The target is a toxin from Micrococcales, possibly a single domain of the full protein. Its binding site lies mainly on helices, with an adjoining stretch of strand, and mixes hydrophobic side chains with charged ones.

Target sequence: MSALLFTPAARVNLSEIWDYTEEHWDAGHAETYVLELHAAAERVAQNSSRGRPADEVRAGYRRYGIGRHLLFYLVRDDAVVIVRILHQRMDPTRHL

The starting design was a 64-residue minibinder: NLFKEAKELFERIQKEELVKMSPEQLLVYIRFERLLFGRPPGKGLSKEEIIEEAIKAAKEILSQ

A model of the two together, with the target as the first chain:
């Protein structure tokens, strides 16, 4: 089982997603959705082939879809590193 | 002063390149960050509880 790690950018993305969700719905929905994103990241850490290659965005990256977002991650020896969490409508080449 | 301690620990976490966070630590981390930006506490949570939980979570995160 791979360790699950978050970069500073991924941590900022989670905060931004919380703020957006809370602003448009409420704090309870924000908590639930952020936990869903974390659970998805844990599933990717358990089996890193769960996502698809995203080499066209940046070499070595993989992506995994959850809700309205994509988790972008790298696979290292015994770790999965969540690099960005971007809305599915965003152009990832402008944000990675 | 508990608030100041929590803020200092939070700033240390922000400097880490890679951070391991459990689901619970993530929620606590975000709640404290939001408190720093002037957002009200969530339903059923006091400012003091958020600060105390943030100190505990930050120490756990930084010790990993």
């Amino acid at each position: 089982m791979s360790a699950l790690l978050f970069t500073p950018a991924a941590r900022v993305n989670l905060s931004e997603i919380w703020d957006y969700t809370e602003e448009h719905w409420d704090a309870g929905h924000a908590e639930t959705y952020v936990l869903e994103l974390h659970a998805a990241a844990e599933r990717v850490a358990q089996n890193s082939s769960r996502g698809r290659p995203a080499d066209e965005v940046r070499a070595g990256y993989r992506r995994y879809g959850i809700g309205r977002h994509l988790l972008f991650y790298l696979v290292r020896d015994d770790a999965v590193v969540i690099v960005r969490i971007l809305h599915q409508r965003m152009d990832p080449t402008r944000h990675l | 002063n508990l608030f100041k301690e929590a803020k200092e620990l939070f700033e240390r976490i922000q400097k880490e390149e890679l951070v391991k966070m459990s689901p619970e630590q993530l929620l606590v981390y975000i709640r404290f960050e939001r408190l720093l930006f002037g957002r009200p506490p969530g339903k059923g949570l006091s400012k003091e509880e958020i600060i105390e939980e943030a100190i505990k979570a930050a120490k756990e995160i930084l010790s990993q």

All structures and effects on binding described here were computed, and none was measured. Each variant was made from, and compared with, the parent, meaning the best design so far. Target residues are labelled as such; all other residues, and all substitutions, belong to the binder.

In the starting model, the loop after the binder's first helix ran along a target strand, while its second helix lay against the target's helices.

The first variant combined p.Leu18Val, p.Pro23Glu, p.Leu27Phe and p.Arg31Met, and the calculation strongly disfavored it. In the parent, Leu18 had rested on target Leu5, Thr7 and Val81, Pro23 and Leu27 had lined the helical interface, and Arg31 had formed a salt bridge with target Glu31. No reliable complex emerged, so the damage could not be traced to one substitution.

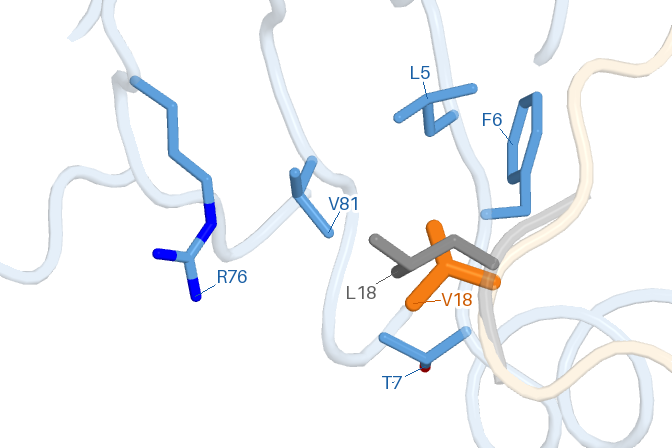
Binder p.Leu18Val near target Leu5, Thr7 and Val81, with the old side chain gray, the new one orange and target residues blue. Throughout, dashed lines are the polar contacts of just the one model drawn; the text counts only contacts that most of the models share.

A variant with p.Leu18Asp, p.Pro23Ser, p.Arg31Tyr and p.Leu35Met was disfavored. Asp18 gained a salt bridge to target Arg76 but gave up packing against target Thr7 and Val81. Tyr31 leaned on target Trp18 and replaced the salt bridge to target Glu31 with a hydrogen bond. The new contacts may not have repaid those surrendered.

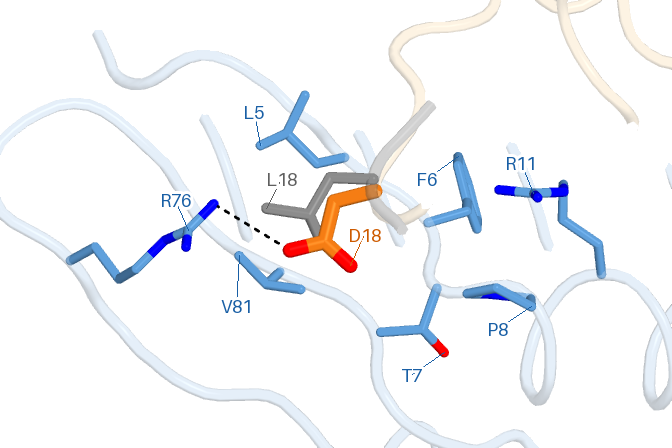
Binder p.Leu18Asp beside target Leu5, Arg76 and Val81.

The calculation heavily disfavored p.Ile13His, p.Val19Tyr and p.Glu33Ser together, and found no convincing binding mode. In the loop, Val19 had paired its backbone with target Phe6 and packed against target Arg11. A bulky ring might disturb that arrangement, although the other substitutions could have contributed.

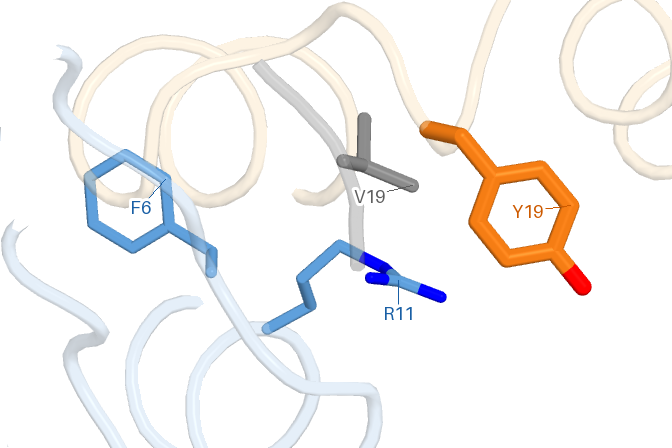
Binder p.Val19Tyr, overlaid on the parent's pose, with target Phe6 and Arg11.

Next came p.Lys4Glu, p.Leu18Gly, p.Met21Leu and p.Gln25Ala, which were disfavored. Leu21 added packing against target Phe6, but Gly18 only grazed the surface that leucine had covered. Positions 4 and 25 made no lasting target contact. Removing the side chain at 18, and perhaps loosening the loop, was a plausible cost.

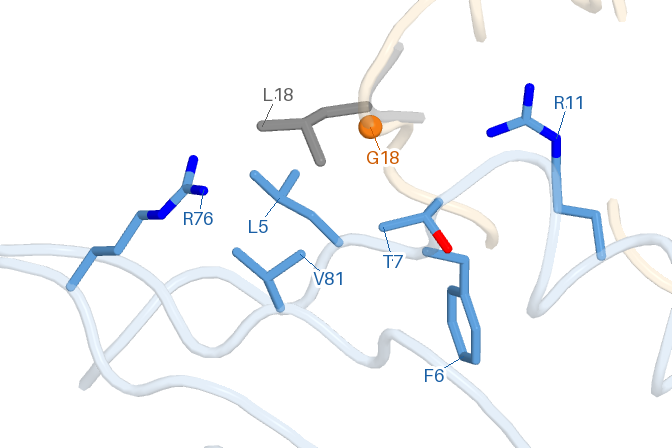
Binder p.Leu18Gly near target Leu5, Thr7 and Val81.

Combining p.Glu16Asn, p.Lys20Glu, p.Pro23Arg and p.Arg31Tyr gave a variant disfavored by the calculation. Arg23 still lay against target His38, but Tyr31 again exchanged a salt bridge for a hydrogen bond, and Ile30 lost its packing on target Leu14. Both tyrosine-31 variants showed these changes, suggesting that the ring altered how the second helix sat.

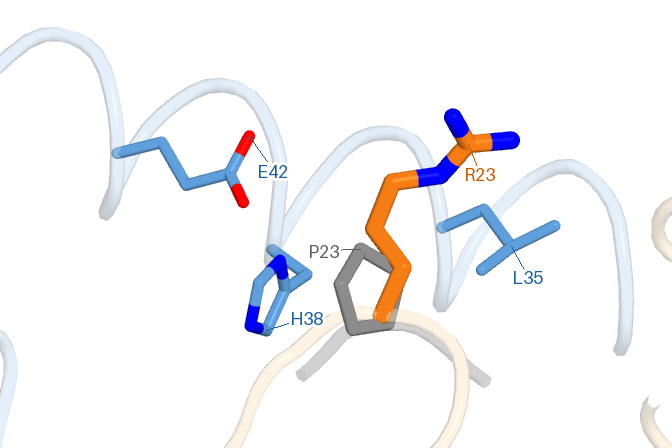
Binder p.Pro23Arg with target Leu35, His38 and Glu42.

The set p.Ser22Gln, p.Leu26Lys and p.Arg31Asn was strongly disfavored, and the binder could not be placed with confidence. Leu26 had nestled among target Leu14, Val34 and His38. Burying a lysine charge in such largely nonpolar surroundings was probably costly, and neutral Asn31 could not replace arginine's ion pair.

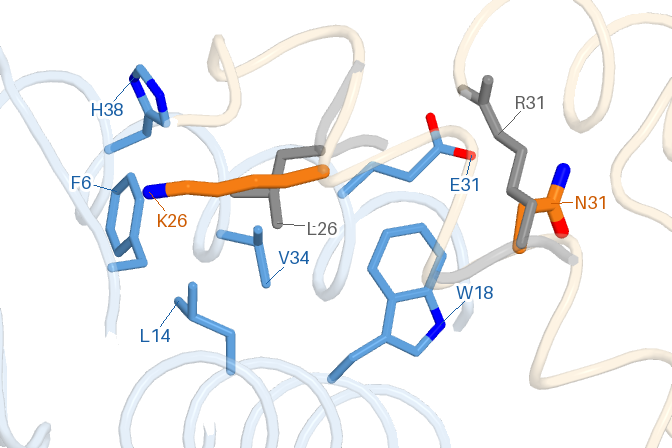
Binder p.Leu26Lys and p.Arg31Asn, overlaid on the parent's pose, with target Leu14, Glu31, Val34 and His38.

With p.Val19Lys, p.Glu33His and p.Arg39Tyr, the design was sharply disfavored. No dependable structure was available to explain why. Judging from the parent, Lys19 would have brought positive charge beside target Arg11, while Tyr39 would have forfeited a salt bridge to target Glu22.

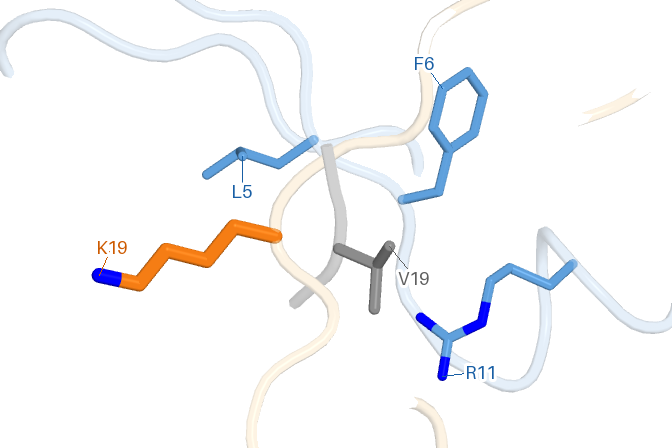
Binder p.Val19Lys, overlaid on the parent's pose, with target Leu5, Phe6 and Arg11.

A variant with p.Glu16Lys, p.Leu18Glu, p.Glu33Ser and p.Phe37Lys was favored and became the parent. Glu18 formed a salt bridge with target Arg76 while still packing against target Leu5 and Val81. One methylene longer than aspartate, glutamate apparently could serve both roles. Lys16 kept a backbone hydrogen bond to target Arg11, Ser33 lost the bond to target Ser15, and Lys37 approached target Asp19. Tyr29 and Ile30 also gained packing, so no single substitution could claim the credit.

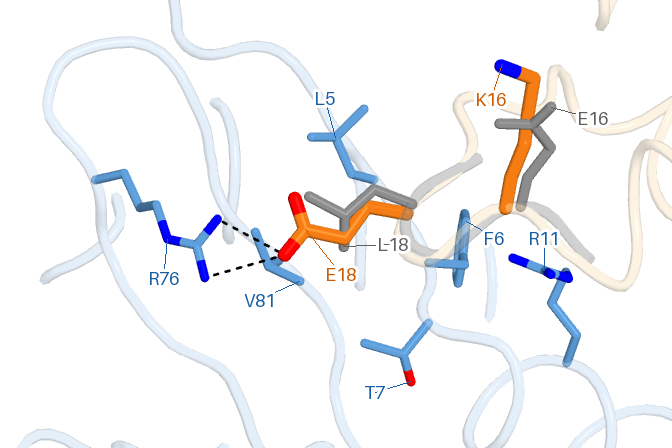
Binder p.Leu18Glu and p.Glu16Lys with target Leu5, Arg11, Arg76 and Val81.

On this parent, p.Val19Met, p.Pro23Leu and p.Ile30Asn were strongly disfavored. Met19 preserved valine's contacts, and Leu23 added one with target Leu35. However, Ile30 had packed against target Leu14, Ser15, Trp18 and Val34, whereas Asn30 retained only the tryptophan. A polar amide probably suited this mostly hydrophobic patch poorly.

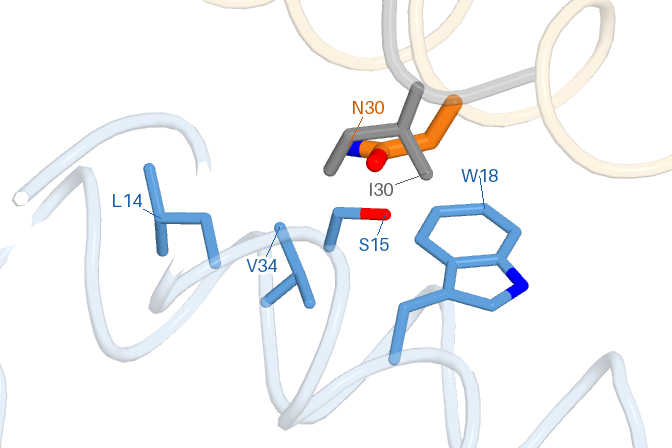
Binder p.Ile30Asn among target Leu14, Ser15, Trp18 and Val34.

The calculation was roughly indifferent to p.Ile13Val, p.Glu18Gln and p.Tyr29Phe, and the parent stayed. Gln18 kept the packing but not the salt bridge to target Arg76, and Phe29 lost tyrosine's hydrogen bond and packing with target Arg11. Val13 maintained its backbone bond to that arginine. Neither lost interaction appeared essential in this combination.

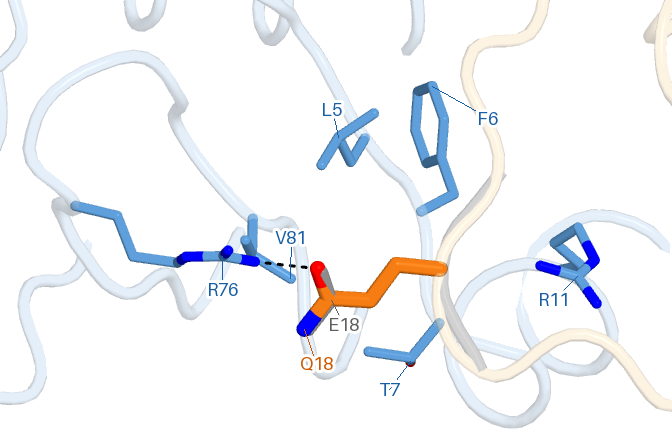
Binder p.Glu18Gln beside target Leu5, Arg76 and Val81.

Together, p.Glu18Tyr, p.Lys20Arg and p.Met21Leu were neither clearly favored nor disfavored, and were not kept. Tyr18 traded the salt bridge for packing on target Thr7, Arg20 merely brushed the strand, and Leu21 again reached target Phe6. Gains and losses may have cancelled.

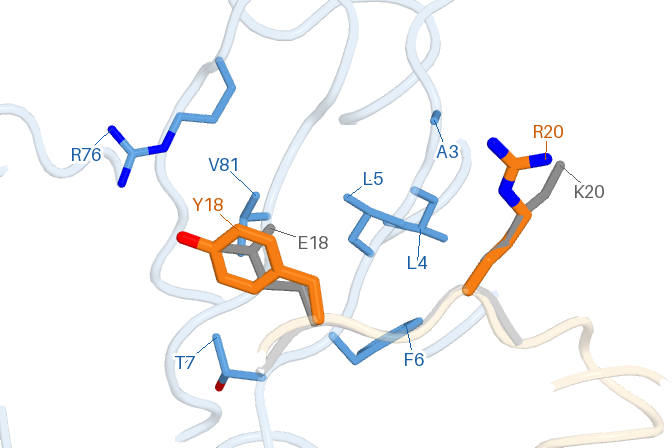
Binder p.Glu18Tyr and p.Lys20Arg with target Leu4, Leu5, Thr7 and Arg76.

The combination p.Ile13Gly, p.Gln14Tyr, p.Lys20Trp and p.Ile30Phe was heavily disfavored. Trp20 found target Leu4, but Gly13 lost the backbone bond to target Arg11, and Phe30 no longer packed on target Ser15. Glycine may have destabilized the first helix, and the larger ring may have shifted the second, where Tyr29 and Arg34 also lost contacts.

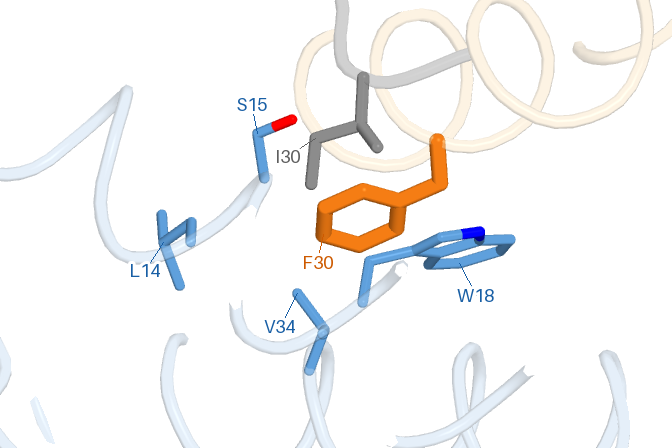
Binder p.Ile30Phe among target Leu14, Ser15, Trp18 and Val34.

The calculation favored p.Glu17Pro, p.Met21Leu and p.Ser33Glu, which were all carried forward. Leu21 added packing against target Phe6 while keeping methionine's contacts with target Arg11 and His38. Glu33 restored the hydrogen bond to target Ser15, and Lys20 settled against target Leu5. Pro17 hardly touched the target but might have stiffened the loop. Leu21 had appeared before without a net gain, so the accompanying substitutions probably mattered.

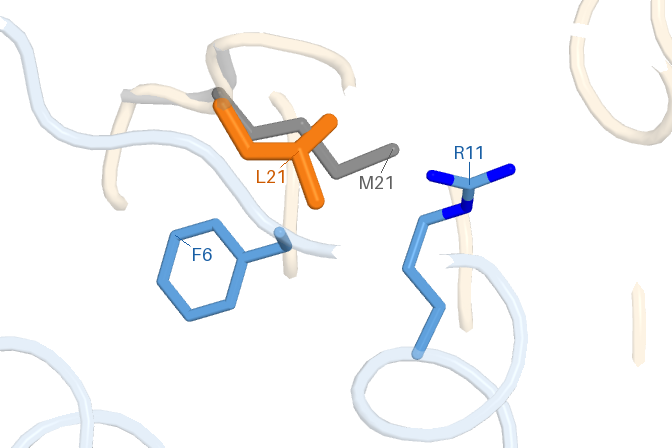
Binder p.Met21Leu beside target Phe6 and Arg11.

Adding p.Leu2Asp, p.Gln14Lys and p.Leu36Lys was favored by the calculation, giving a new parent. The contacts did not explain this. Positions 2 and 36 stayed off the interface, Lys14 only skimmed target Pro8 and Arg11, as glutamine had, and hydrogen bonds from Lys16, Glu33 and Lys37 disappeared. Exchanging leucines for charged residues may have suited the binder's own surface.

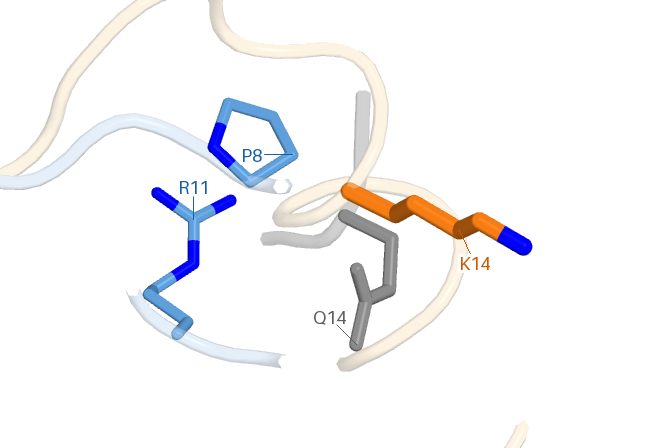
Binder p.Gln14Lys near target Pro8 and Arg11.

A variant carrying p.Lys14Leu, p.Glu18Tyr, p.Leu21Met and p.Lys37Phe was strongly disfavored. Tyr18 packed broadly and hydrogen-bonded to target Arg76 in place of the salt bridge. Met21 lost the packing on target Phe6, and Phe37 gave up the salt bridge that Lys37 by then made with target Asp19. Since Tyr18 had been tolerated earlier, the two reversions were likelier causes.

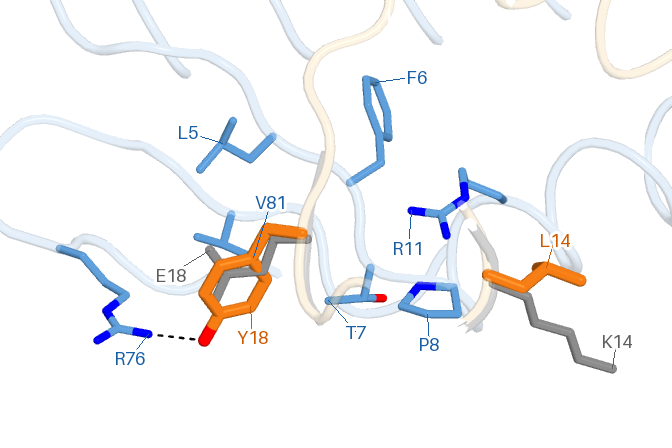
Binder p.Glu18Tyr and p.Lys14Leu with target Leu5, Pro8, Arg11 and Arg76.

The calculation sharply disfavored p.Pro17Tyr, p.Ser22Tyr, p.Lys37Leu and p.Arg39Asn. Tyr17 gained packing against target Thr7 and Pro8, but neither Leu37 nor Asn39 held on to the target. Arg39, in the loop after the second helix, had paired with target Asp19, Glu22 and Glu23. Withdrawing two positive charges from this acidic patch probably outweighed the added packing.

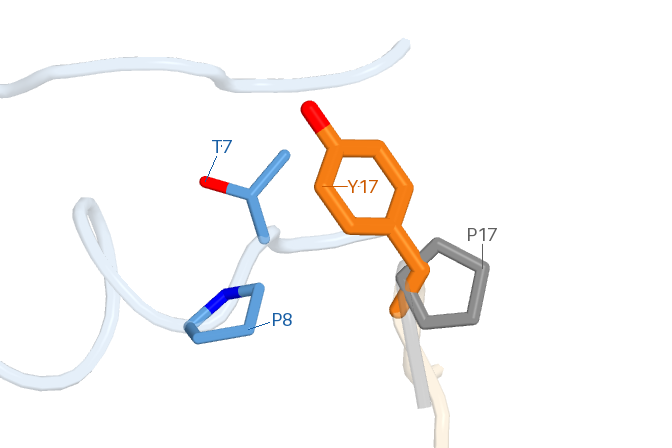
Binder p.Pro17Tyr beside target Thr7 and Pro8.

Introducing p.Lys14Phe, p.Glu18Ile and p.Pro23Ser left the design disfavored. Phe14 reached target Pro8 and Val12, and Ser23 added a backbone hydrogen bond to target His38. Ile18 lay along the strand but lost target Arg76 and Val81. That loss, or the removal of a rigid proline near the start of the second helix, could have offset the gains.

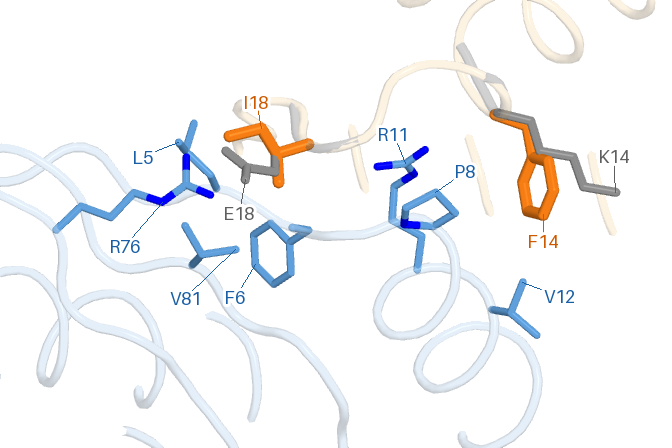
Binder p.Glu18Ile and p.Lys14Phe with target Leu5, Pro8, Val12 and Arg76.

The set p.Pro17Ile, p.Pro23Ile, p.Glu33Asp and p.Arg39Asn was disfavored by a wide margin. Ile23 added contact with target Leu35 and Asp33 hydrogen-bonded to target Ser15, but the salt bridges at position 39 vanished, and Leu27 and Ile30 lost some packing. Lys37 was retained this time, which strengthened the suspicion that Arg39 mattered.

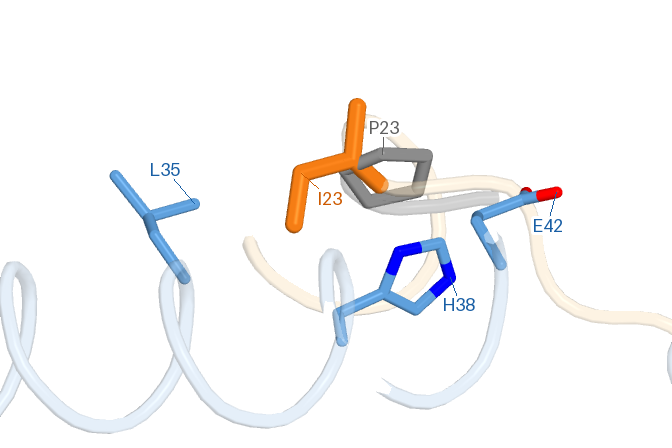
Binder p.Pro23Ile with target Leu35, His38 and Glu42.

The calculation strongly disfavored p.Ile13Glu, p.Pro17Val, p.Ile30Trp and p.Arg34Val, and returned no trustworthy complex. Tryptophan may have been too large for the space Ile30 had filled. Valine was also unlikely to replace Arg34, which had both lain against target Trp18 and paired with target Glu22.

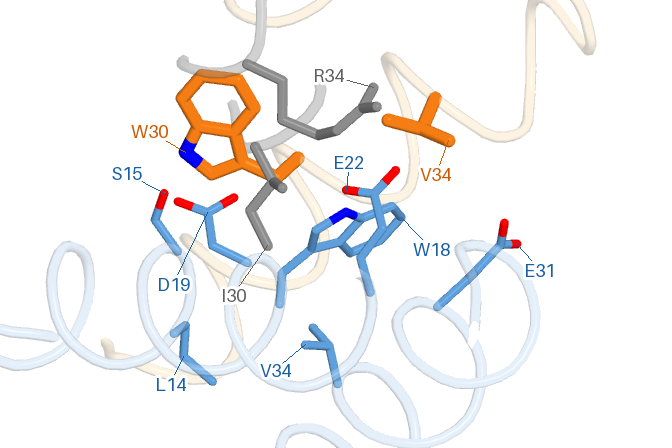
Binder p.Ile30Trp and p.Arg34Val, overlaid on the parent's pose, with target Leu14, Trp18, Glu22 and Val34.

The best design overall was strongly favored over the start and had a confidently predicted interface. It carried p.Leu2Asp, p.Gln14Lys, p.Glu16Lys, p.Glu17Pro, p.Leu18Glu, p.Met21Leu, p.Leu36Lys and p.Phe37Lys, with position 33 back at its original glutamate.

Final sequence: NDFKEAKELFERIKKKPEVKLSPEQLLVYIRFERLKKGRPPGKGLSKEEIIEEAIKAAKEILSQ

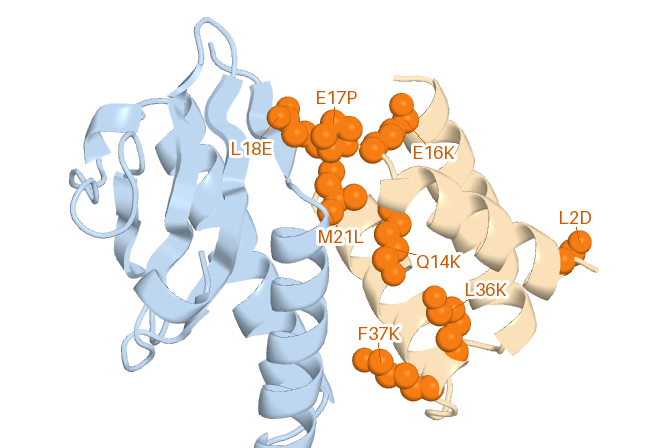
The final complex, with the target pale blue, the binder pale orange and side chains that differ from the start as orange spheres.

Because every variant changed several residues, the preferences at individual positions remain inferences. The predictions favored an aliphatic center of Leu26, Leu27 and Ile30 against target Leu14, Trp18, Val34 and Leu35. Around it they favored long, positive side chains: Arg31 facing target Glu31, and Arg34, Lys37 and Arg39 facing the acidic patch of target Asp19, Glu22 and Glu23.

Along the strand, the predictions favored Val19 pairing its backbone with target Phe6, and Leu21 packing against the same residue. Position 18 seemed to need enough reach to cover target Leu5 and Val81. Glutamate did so while pairing with target Arg76, although glutamine and tyrosine were tolerated in some combinations. The choices to avoid, as far as the predictions showed, were a charge at 26, a polar or aromatic residue at 30, a short or beta-branched residue at 18, replacement of Val19 or Pro23, and removal of the positive charges facing the target's acidic residues.